Mutating a minibinder against endolysin

A lone tryptophan, set in a loop among small and basic residues, is the most distinctive feature of the site considered here on endolysin, an enzyme that breaks down bacterial cell walls. The binder is a 65-residue protein with three helices. Every structure and outcome described here comes from computational prediction, and none is measured.

Target sequence: MRTSQRGIDLIKSFEGLRLSAYQDSVGVWTIGYGTTRGVTRYMTITVEQAERMLSNDIQRFEPELDRLAKVPLNQNQWDALMSFVYNLGAANLASSTLLKLLNKGDYQGAADQFPRWVNAGGKRLDGLVKRRAAERALFLEPLS

Starting binder: MLTPEEREVLDKAIAFARERGDEELIRALRRLQRLFERPGFRVDRGERERLFLEVAVRYGVFVEE

Backbone model:
């Protein structure tokens, strides 16, 4: 399945956008929605270029979600899980209680696991709380 | 010297970078790892904690509750 524009927009809302290259905390040149490949000091890009870079990154994770989810997903569930995988990586989903419950057909139980993923580096982060809540809400939203 | 927690953060961040195919990030994280393993290398405790928190947040090092 492919991530919809709604799923892409959800990821964009939490990843931030920079159109001029900057160095992250480990000194890596970064641009767009978090792209580091081929980025140099003084590089600038357009919003369109940043979106293309993000779309390519998302497409790399889509096969991983296809492989991990053993039950049907509607578009909202797919988009929510793609935002989750983009943020946390496929390995974290693979070992998660969320995925175990999902693959038993327990969609509500899986949804209730999103709020458990709010810590980074041993600290509870408000940004993660907000993101997990938005992902859970989308996961539970009926198709219109 | 890396604490066990800090080593875990860097190991997981490198794994995250490999999932993305981000060779520049892998090299940067390995360079950071080698720096902290040098005998006598020191960084202010607060700056060290902030650095490892930023790595965890930015490079997908998350903990399930």

Each design is made from, and compared with, the best one so far, called the reference. Residues belong to the binder unless marked as the target's. The first reference is the starting binder, which has no reliable modelled position on the target.

Glu54→Leu/Arg58→Leu/Glu65→Gly is predicted to be deleterious. It removes charges from the third helix and the C-terminus, but neither this design nor the reference docks convincingly, so there are no contacts to explain the difference.

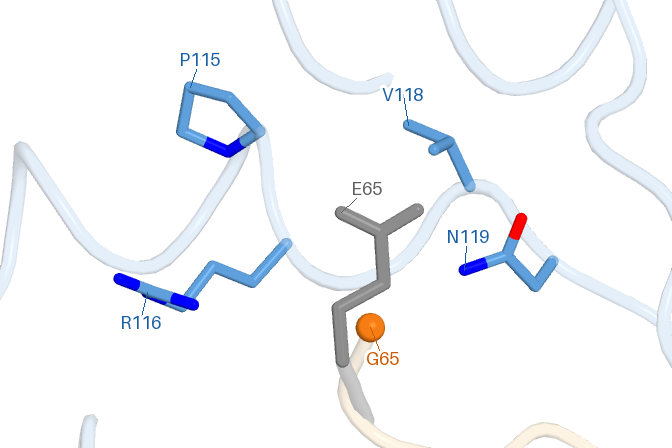
Glu65→Gly near target Pro115, Arg116, Val118 and Asn119, with the old side chain in gray, the new one in orange and target residues in blue. Each close-up shows one of several predicted models, with close polar atoms joined by dashes; only those that persist from model to model count as bonds in the text.

With Ala28→Leu/Tyr59→Gln, predicted affinity decreases. The second helix gains bulk and the third loses an aromatic ring, while the binder's placement stays uncertain.

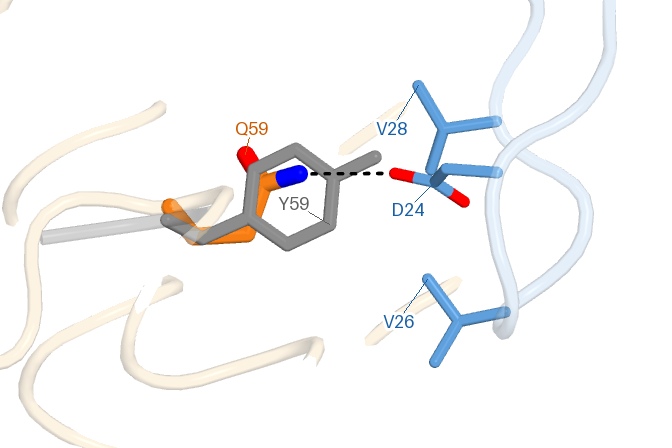
Tyr59→Gln near target Asp24, Val26 and Val28.

Glu19→Arg/Leu51→Phe is computed to be unfavorable. A charge reversal in the first helix and a larger hydrophobic side chain in the third still yield no dependable complex.

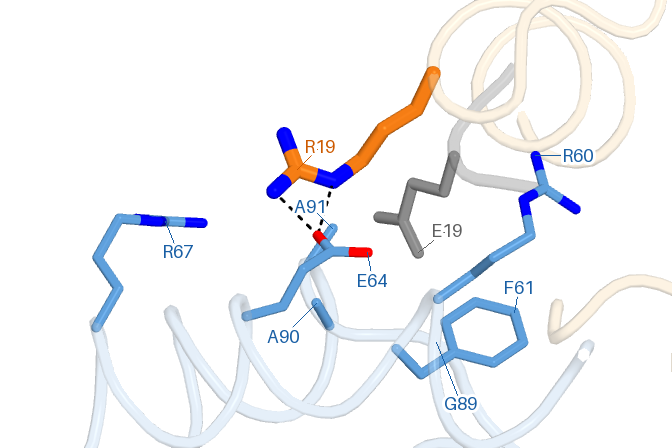
Glu19→Arg near target Phe61, Gly89, Ala90 and Ala91.

Arg20→His/Leu32→Ser is predicted to be harmful. It shortens a basic side chain in the first helix and makes a hydrophobic position in the second polar. With no trustworthy binding mode, the cause remains open.

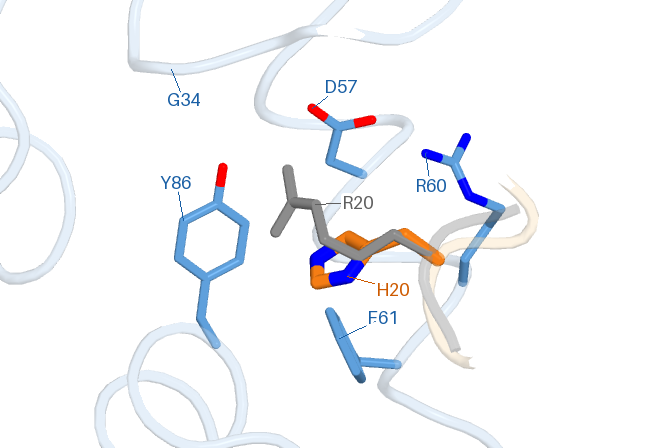
Arg20→His near target Asp57, Phe61 and Tyr86.

With Glu23→Asp/Glu24→Arg/Leu32→Val/Glu54→Asp, the modelled interface improves, and this design becomes the reference. The binder now settles into a defined position. In the second helix, Arg24 hydrogen-bonds to the backbone of target Val39, Val32 rests against target Val26, and Asp23 makes no lasting contact. In the third, Asp54 lies against target Ser25 and hydrogen-bonds to it. Arginine can donate a hydrogen bond to a backbone carbonyl where glutamate cannot, which may matter, but no single mutation can be credited.

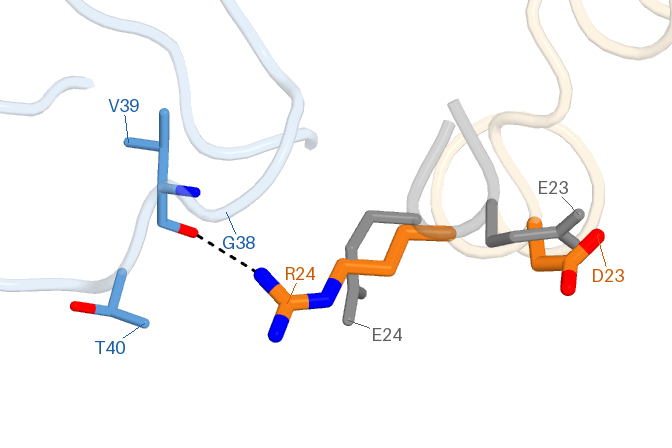
Glu24→Arg and Glu23→Asp near target Gly38, Val39 and Thr40.

Lys12→Arg/Phe16→Trp/Val55→Ile is predicted to be beneficial and is carried forward. In the first helix, Arg12 just reaches target Asn92, where lysine had no steady partner. Trp16 only brushes target Asn87, Leu88 and Gly89, although phenylalanine sat against the last two. Ile55, in the third helix, turns a glancing contact into packing on target Val26. Elsewhere Leu25 meets target Val28, and Ala56 leaves target Ala120. Better hydrophobic cover of the target's valines is a plausible source of the gain.

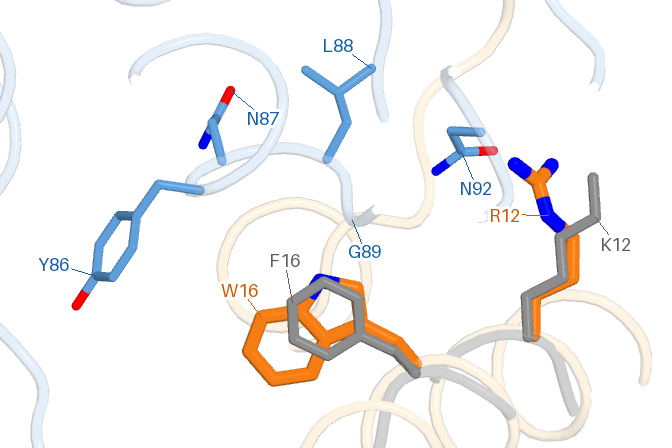
Phe16→Trp and Lys12→Arg near target Asn87, Leu88, Gly89 and Asn92.

Trp16→Tyr/Arg20→Phe/Leu53→Tyr/Arg58→Lys is computed to be strongly unfavorable. The binder loses its defined position. In the reference, Arg20 lies against target Phe61 and hydrogen-bonds to the backbone of target Tyr86, Leu53 covers target Ala120, and Trp16 and Arg58 make only light contacts. Phenylalanine cannot reproduce arginine's side-chain hydrogen bond, making position 20 one suspect among the four.

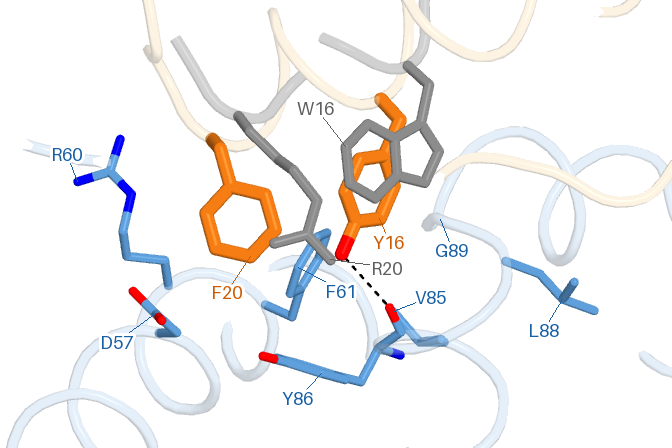
Arg20→Phe and Trp16→Tyr near target Phe61, Tyr86, Leu88 and Gly89.

Arg24→Leu/Phe62→Trp lowers predicted affinity. Again the placement becomes uncertain. Leucine cannot keep the hydrogen bond from Arg24 to target Val39. Phe62, in the C-terminal tail, nestles among target Asn87, Leu88, Trp117, Ala120 and Leu128, a largely hydrophobic pocket that may be too tight for tryptophan. Either mutation could be responsible.

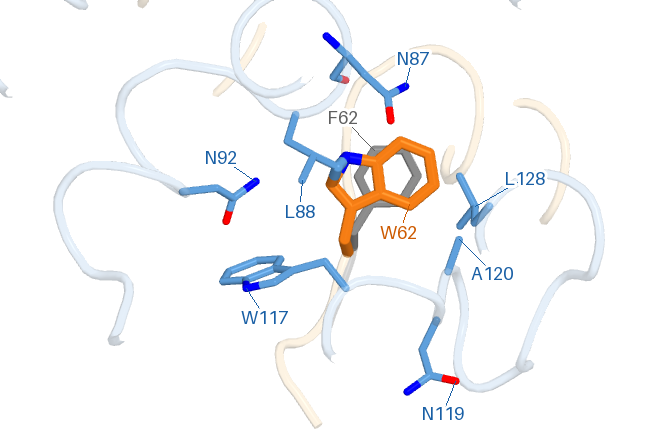
Phe62→Trp near target Asn87, Leu88, Trp117, Ala120 and Leu128.

With Leu25→Ala/Arg58→Thr, the modelled interface improves greatly, giving a new reference. Ala25, in the second helix, keeps only a trace of leucine's contact with target Val28, and Thr58 grazes target Asp24 as arginine did. The gains appear elsewhere. Trp16 now hydrogen-bonds to the backbone of target Asn87 and packs against target Leu88, and Leu29 reaches target Val26, although Phe62 loses target Trp117. Removing bulk may let the whole binder seat better.

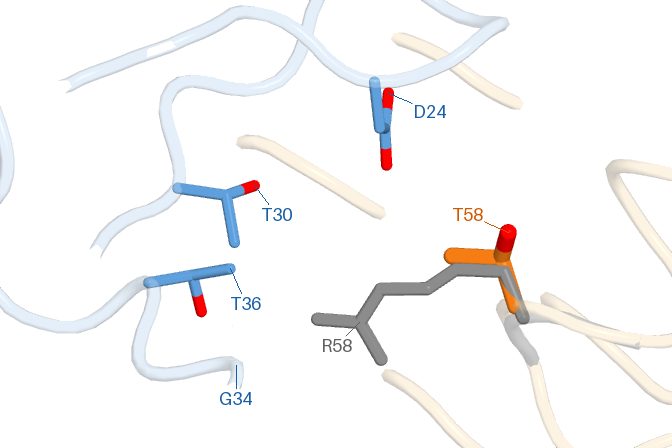
Arg58→Thr near target Asp24, Thr30, Gly34 and Thr36.

Asp22→Glu/Leu29→Phe is predicted to be very harmful. Position 22, in the loop after the first helix, still hydrogen-bonds to target Thr36, and position 29 still covers target Val26. However, Trp16 loses its hold on target Asn87 and Leu88, and Glu19 leaves target Gly89, while Ala56 and Glu65 pick up target Ala120 and Asn119, respectively. The larger side chains appear to keep their own partners by displacing the first helix.

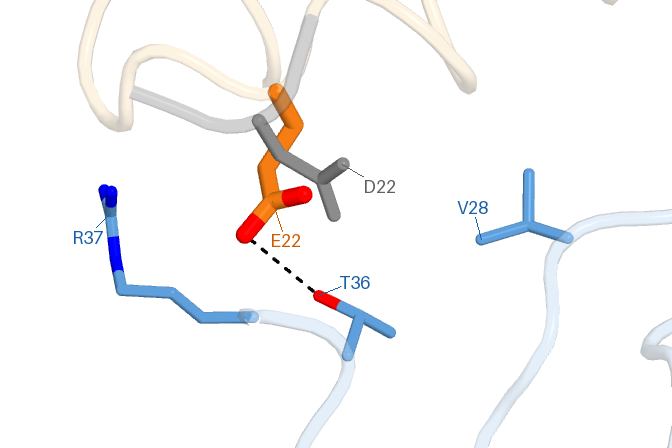
Asp22→Glu near target Val28, Thr36 and Arg37.

Thr58→Arg is computed to be favorable and is kept. Where threonine hardly reaches target Asp24, arginine forms a salt bridge with it and hydrogen-bonds to the backbone of target Gly34, as suits a long, positively charged side chain. This restores the original residue, so the new reference differs from the one preceding Leu25→Ala/Arg58→Thr only by Ala25. The earlier gain can therefore be traced to the alanine, which apparently also lets Arg58 engage.

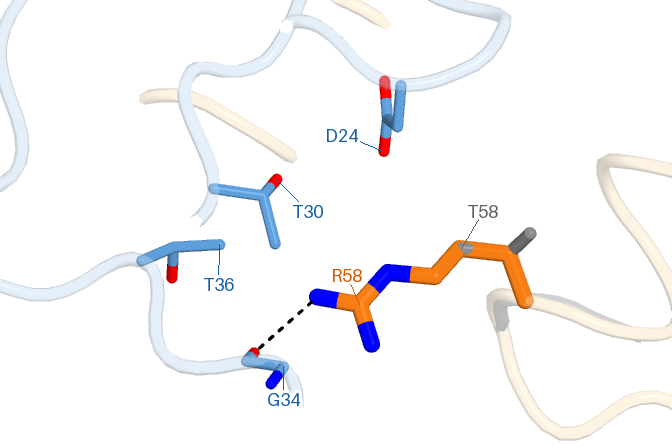
Thr58→Arg near target Asp24, Thr30, Gly34 and Thr36.

With Ala15→Gln/Arg24→Glu/Ala25→Leu, predicted affinity decreases sharply. Gln15 adds only a faint contact with target Ala91, Glu24 gives up the hydrogen bond to target Val39, and Leu25 presses against target Val28 again. Asp54 regains a hydrogen bond to target Ser25, but Arg58 loses its bonds to target Asp24 and Gly34, and Tyr59 no longer lies against that aspartate. This fits the idea that leucine at 25 props the binder away, though the other mutations may contribute.

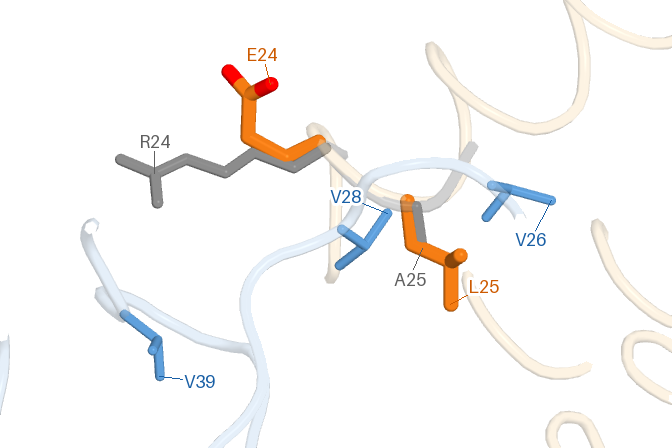
Arg24→Glu and Ala25→Leu near target Val26, Val28 and Val39.

Leu29→Ile is predicted to be neutral, and the reference stays. Both isomers pack against target Val26, and the loss of contact between Leu51 and target Ser25 has no evident cost. This position seems to tolerate a change of shape at constant size.

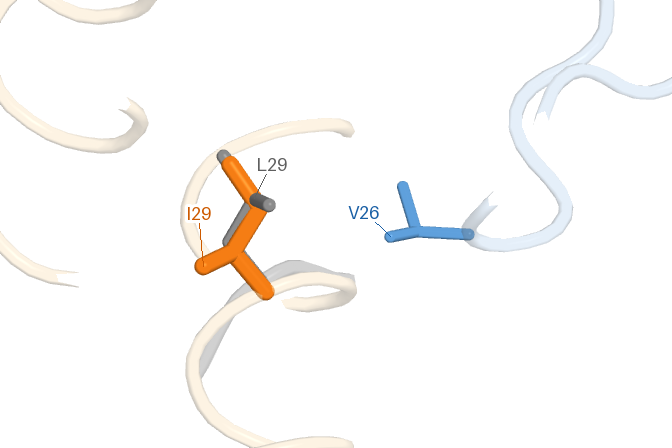
Leu29→Ile near target Val26.

Tyr59→Arg is predicted to be strongly deleterious. Tyrosine, in the third helix, hydrogen-bonds to target Asp24 while its ring covers that residue and target Val26. Arginine forms a salt bridge with the aspartate but gives up the packing. Arg58 shifts from target Gly34 to target Tyr22, and Trp16 slips off target Leu88. An added charge pair apparently cannot replace a well-fitted ring.

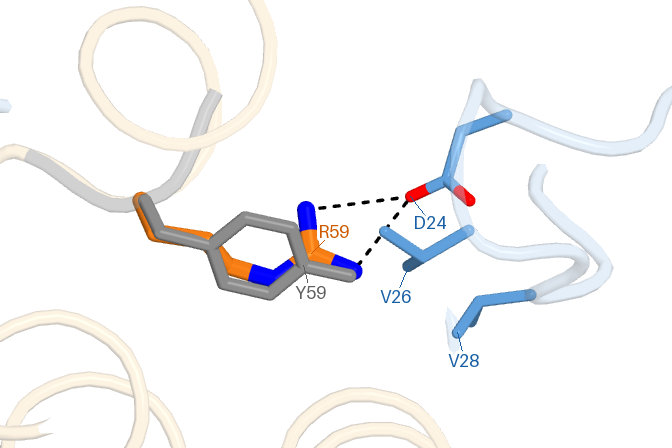
Tyr59→Arg near target Asp24, Val26 and Val28.

With Asp54→Leu/Tyr59→Trp, the modelled interface deteriorates badly. Leu54 sits against target Ser25 just as aspartate does, but Trp59 only skims target Asp24 and Val28, losing tyrosine's hydrogen bond and packing. Trp16 moves onto target Phe61 and Gly89, and Trp16 and Arg20 lose their hydrogen bonds to the backbone of target Asn87 and Tyr86, respectively. The contacts suggest that an aromatic ring alone is insufficient at 59, although Leu54 may share the blame.

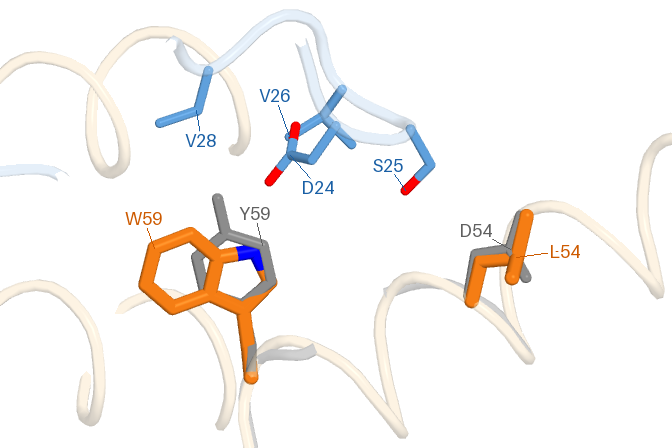
Tyr59→Trp and Asp54→Leu near target Asp24, Ser25, Val26 and Val28.

Ala28→Val/Asp54→His/Val61→Leu/Glu64→Tyr is computed to be highly unfavorable. No reliable complex remains. In the reference, Ala28 and Asp54 fit against target Val26 and Ser25, while in the tail Val61 brushes target Asn119 and Ala120 and Glu64 lies against target Trp117. Every replacement is larger, so crowding is possible, but it cannot be localized.

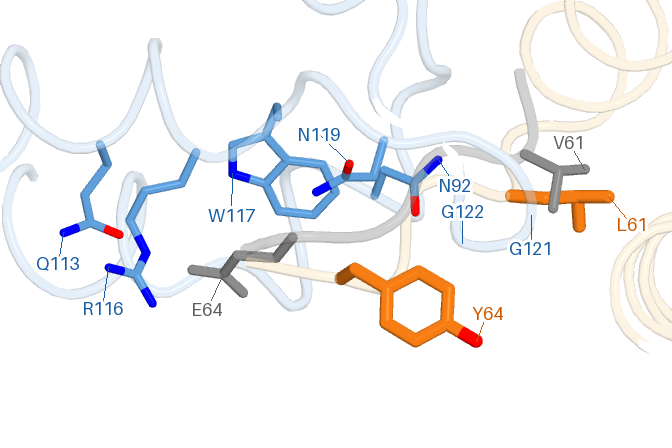
Glu64→Tyr and Val61→Leu near target Arg116, Trp117 and Asn119.

Glu19→Leu/Glu64→Asp causes a large decrease in predicted affinity. Asp64 keeps target Trp117 and adds target Arg116. Leu19, however, makes no lasting contact, whereas glutamate lies along target Gly89 and Ala90 and hydrogen-bonds to the backbone of target Ala90 and Ala91. Trp16 and Arg20 also lose their hydrogen bonds to target Asn87 and Tyr86. A carboxylate suits exposed backbone amides, so its loss is the likelier cause.

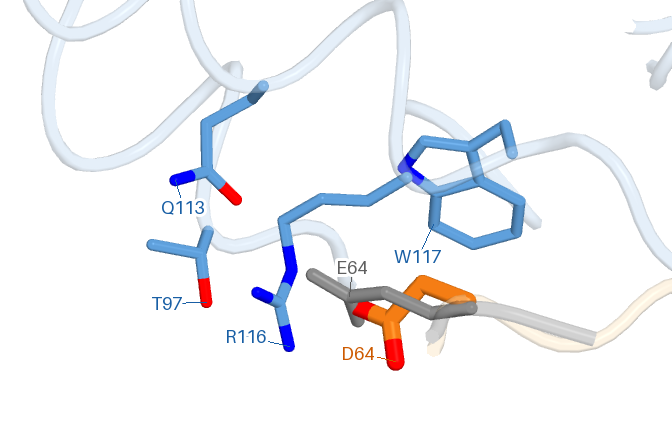
Glu64→Asp near target Thr97, Gln113, Arg116 and Trp117.

The best design overall is the reference reached with Thr58→Arg. Its interface is confidently modelled and is predicted to be far better than that of the start. It carries Lys12→Arg/Phe16→Trp/Glu23→Asp/Glu24→Arg/Leu25→Ala/Leu32→Val/Glu54→Asp/Val55→Ile.

Final binder: MLTPEEREVLDRAIAWARERGDDRAIRALRRVQRLFERPGFRVDRGERERLFLDIAVRYGVFVEE

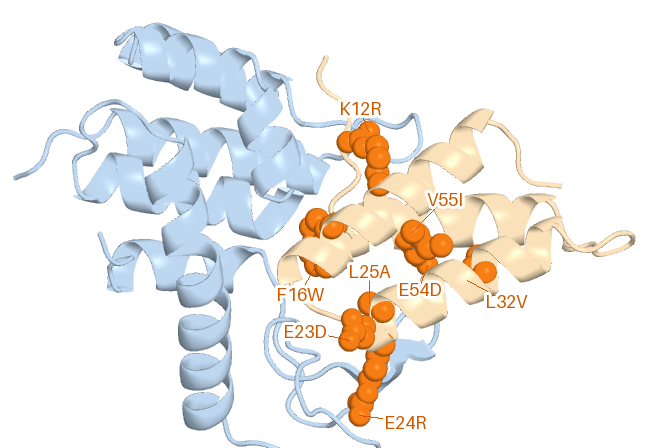
The whole final complex, with the target in pale blue, the binder in pale orange and side chains that differ from the start as orange spheres.

The predictions favor a binder that surrounds target Val26 with modest aliphatic side chains at 28, 29, 32 and 55, and meets target Asp24 with Arg58 and Tyr59. Single-residue comparisons support those last two and a small residue at 25. Evidence from combined mutations points to Trp16, Glu19 and Arg20 as hydrogen-bonding partners for the target backbone between Tyr86 and Ala91, and to Arg24 for target Val39. In the tail, the model places Phe62 in the hydrophobic pocket, Glu64 against target Trp117 and Glu65 in a salt bridge with target Arg124. The predictions argue against bulk at 25, replacing Tyr59, enlarging residues that already fit, and exchanging backbone-binding polar side chains for hydrophobic ones.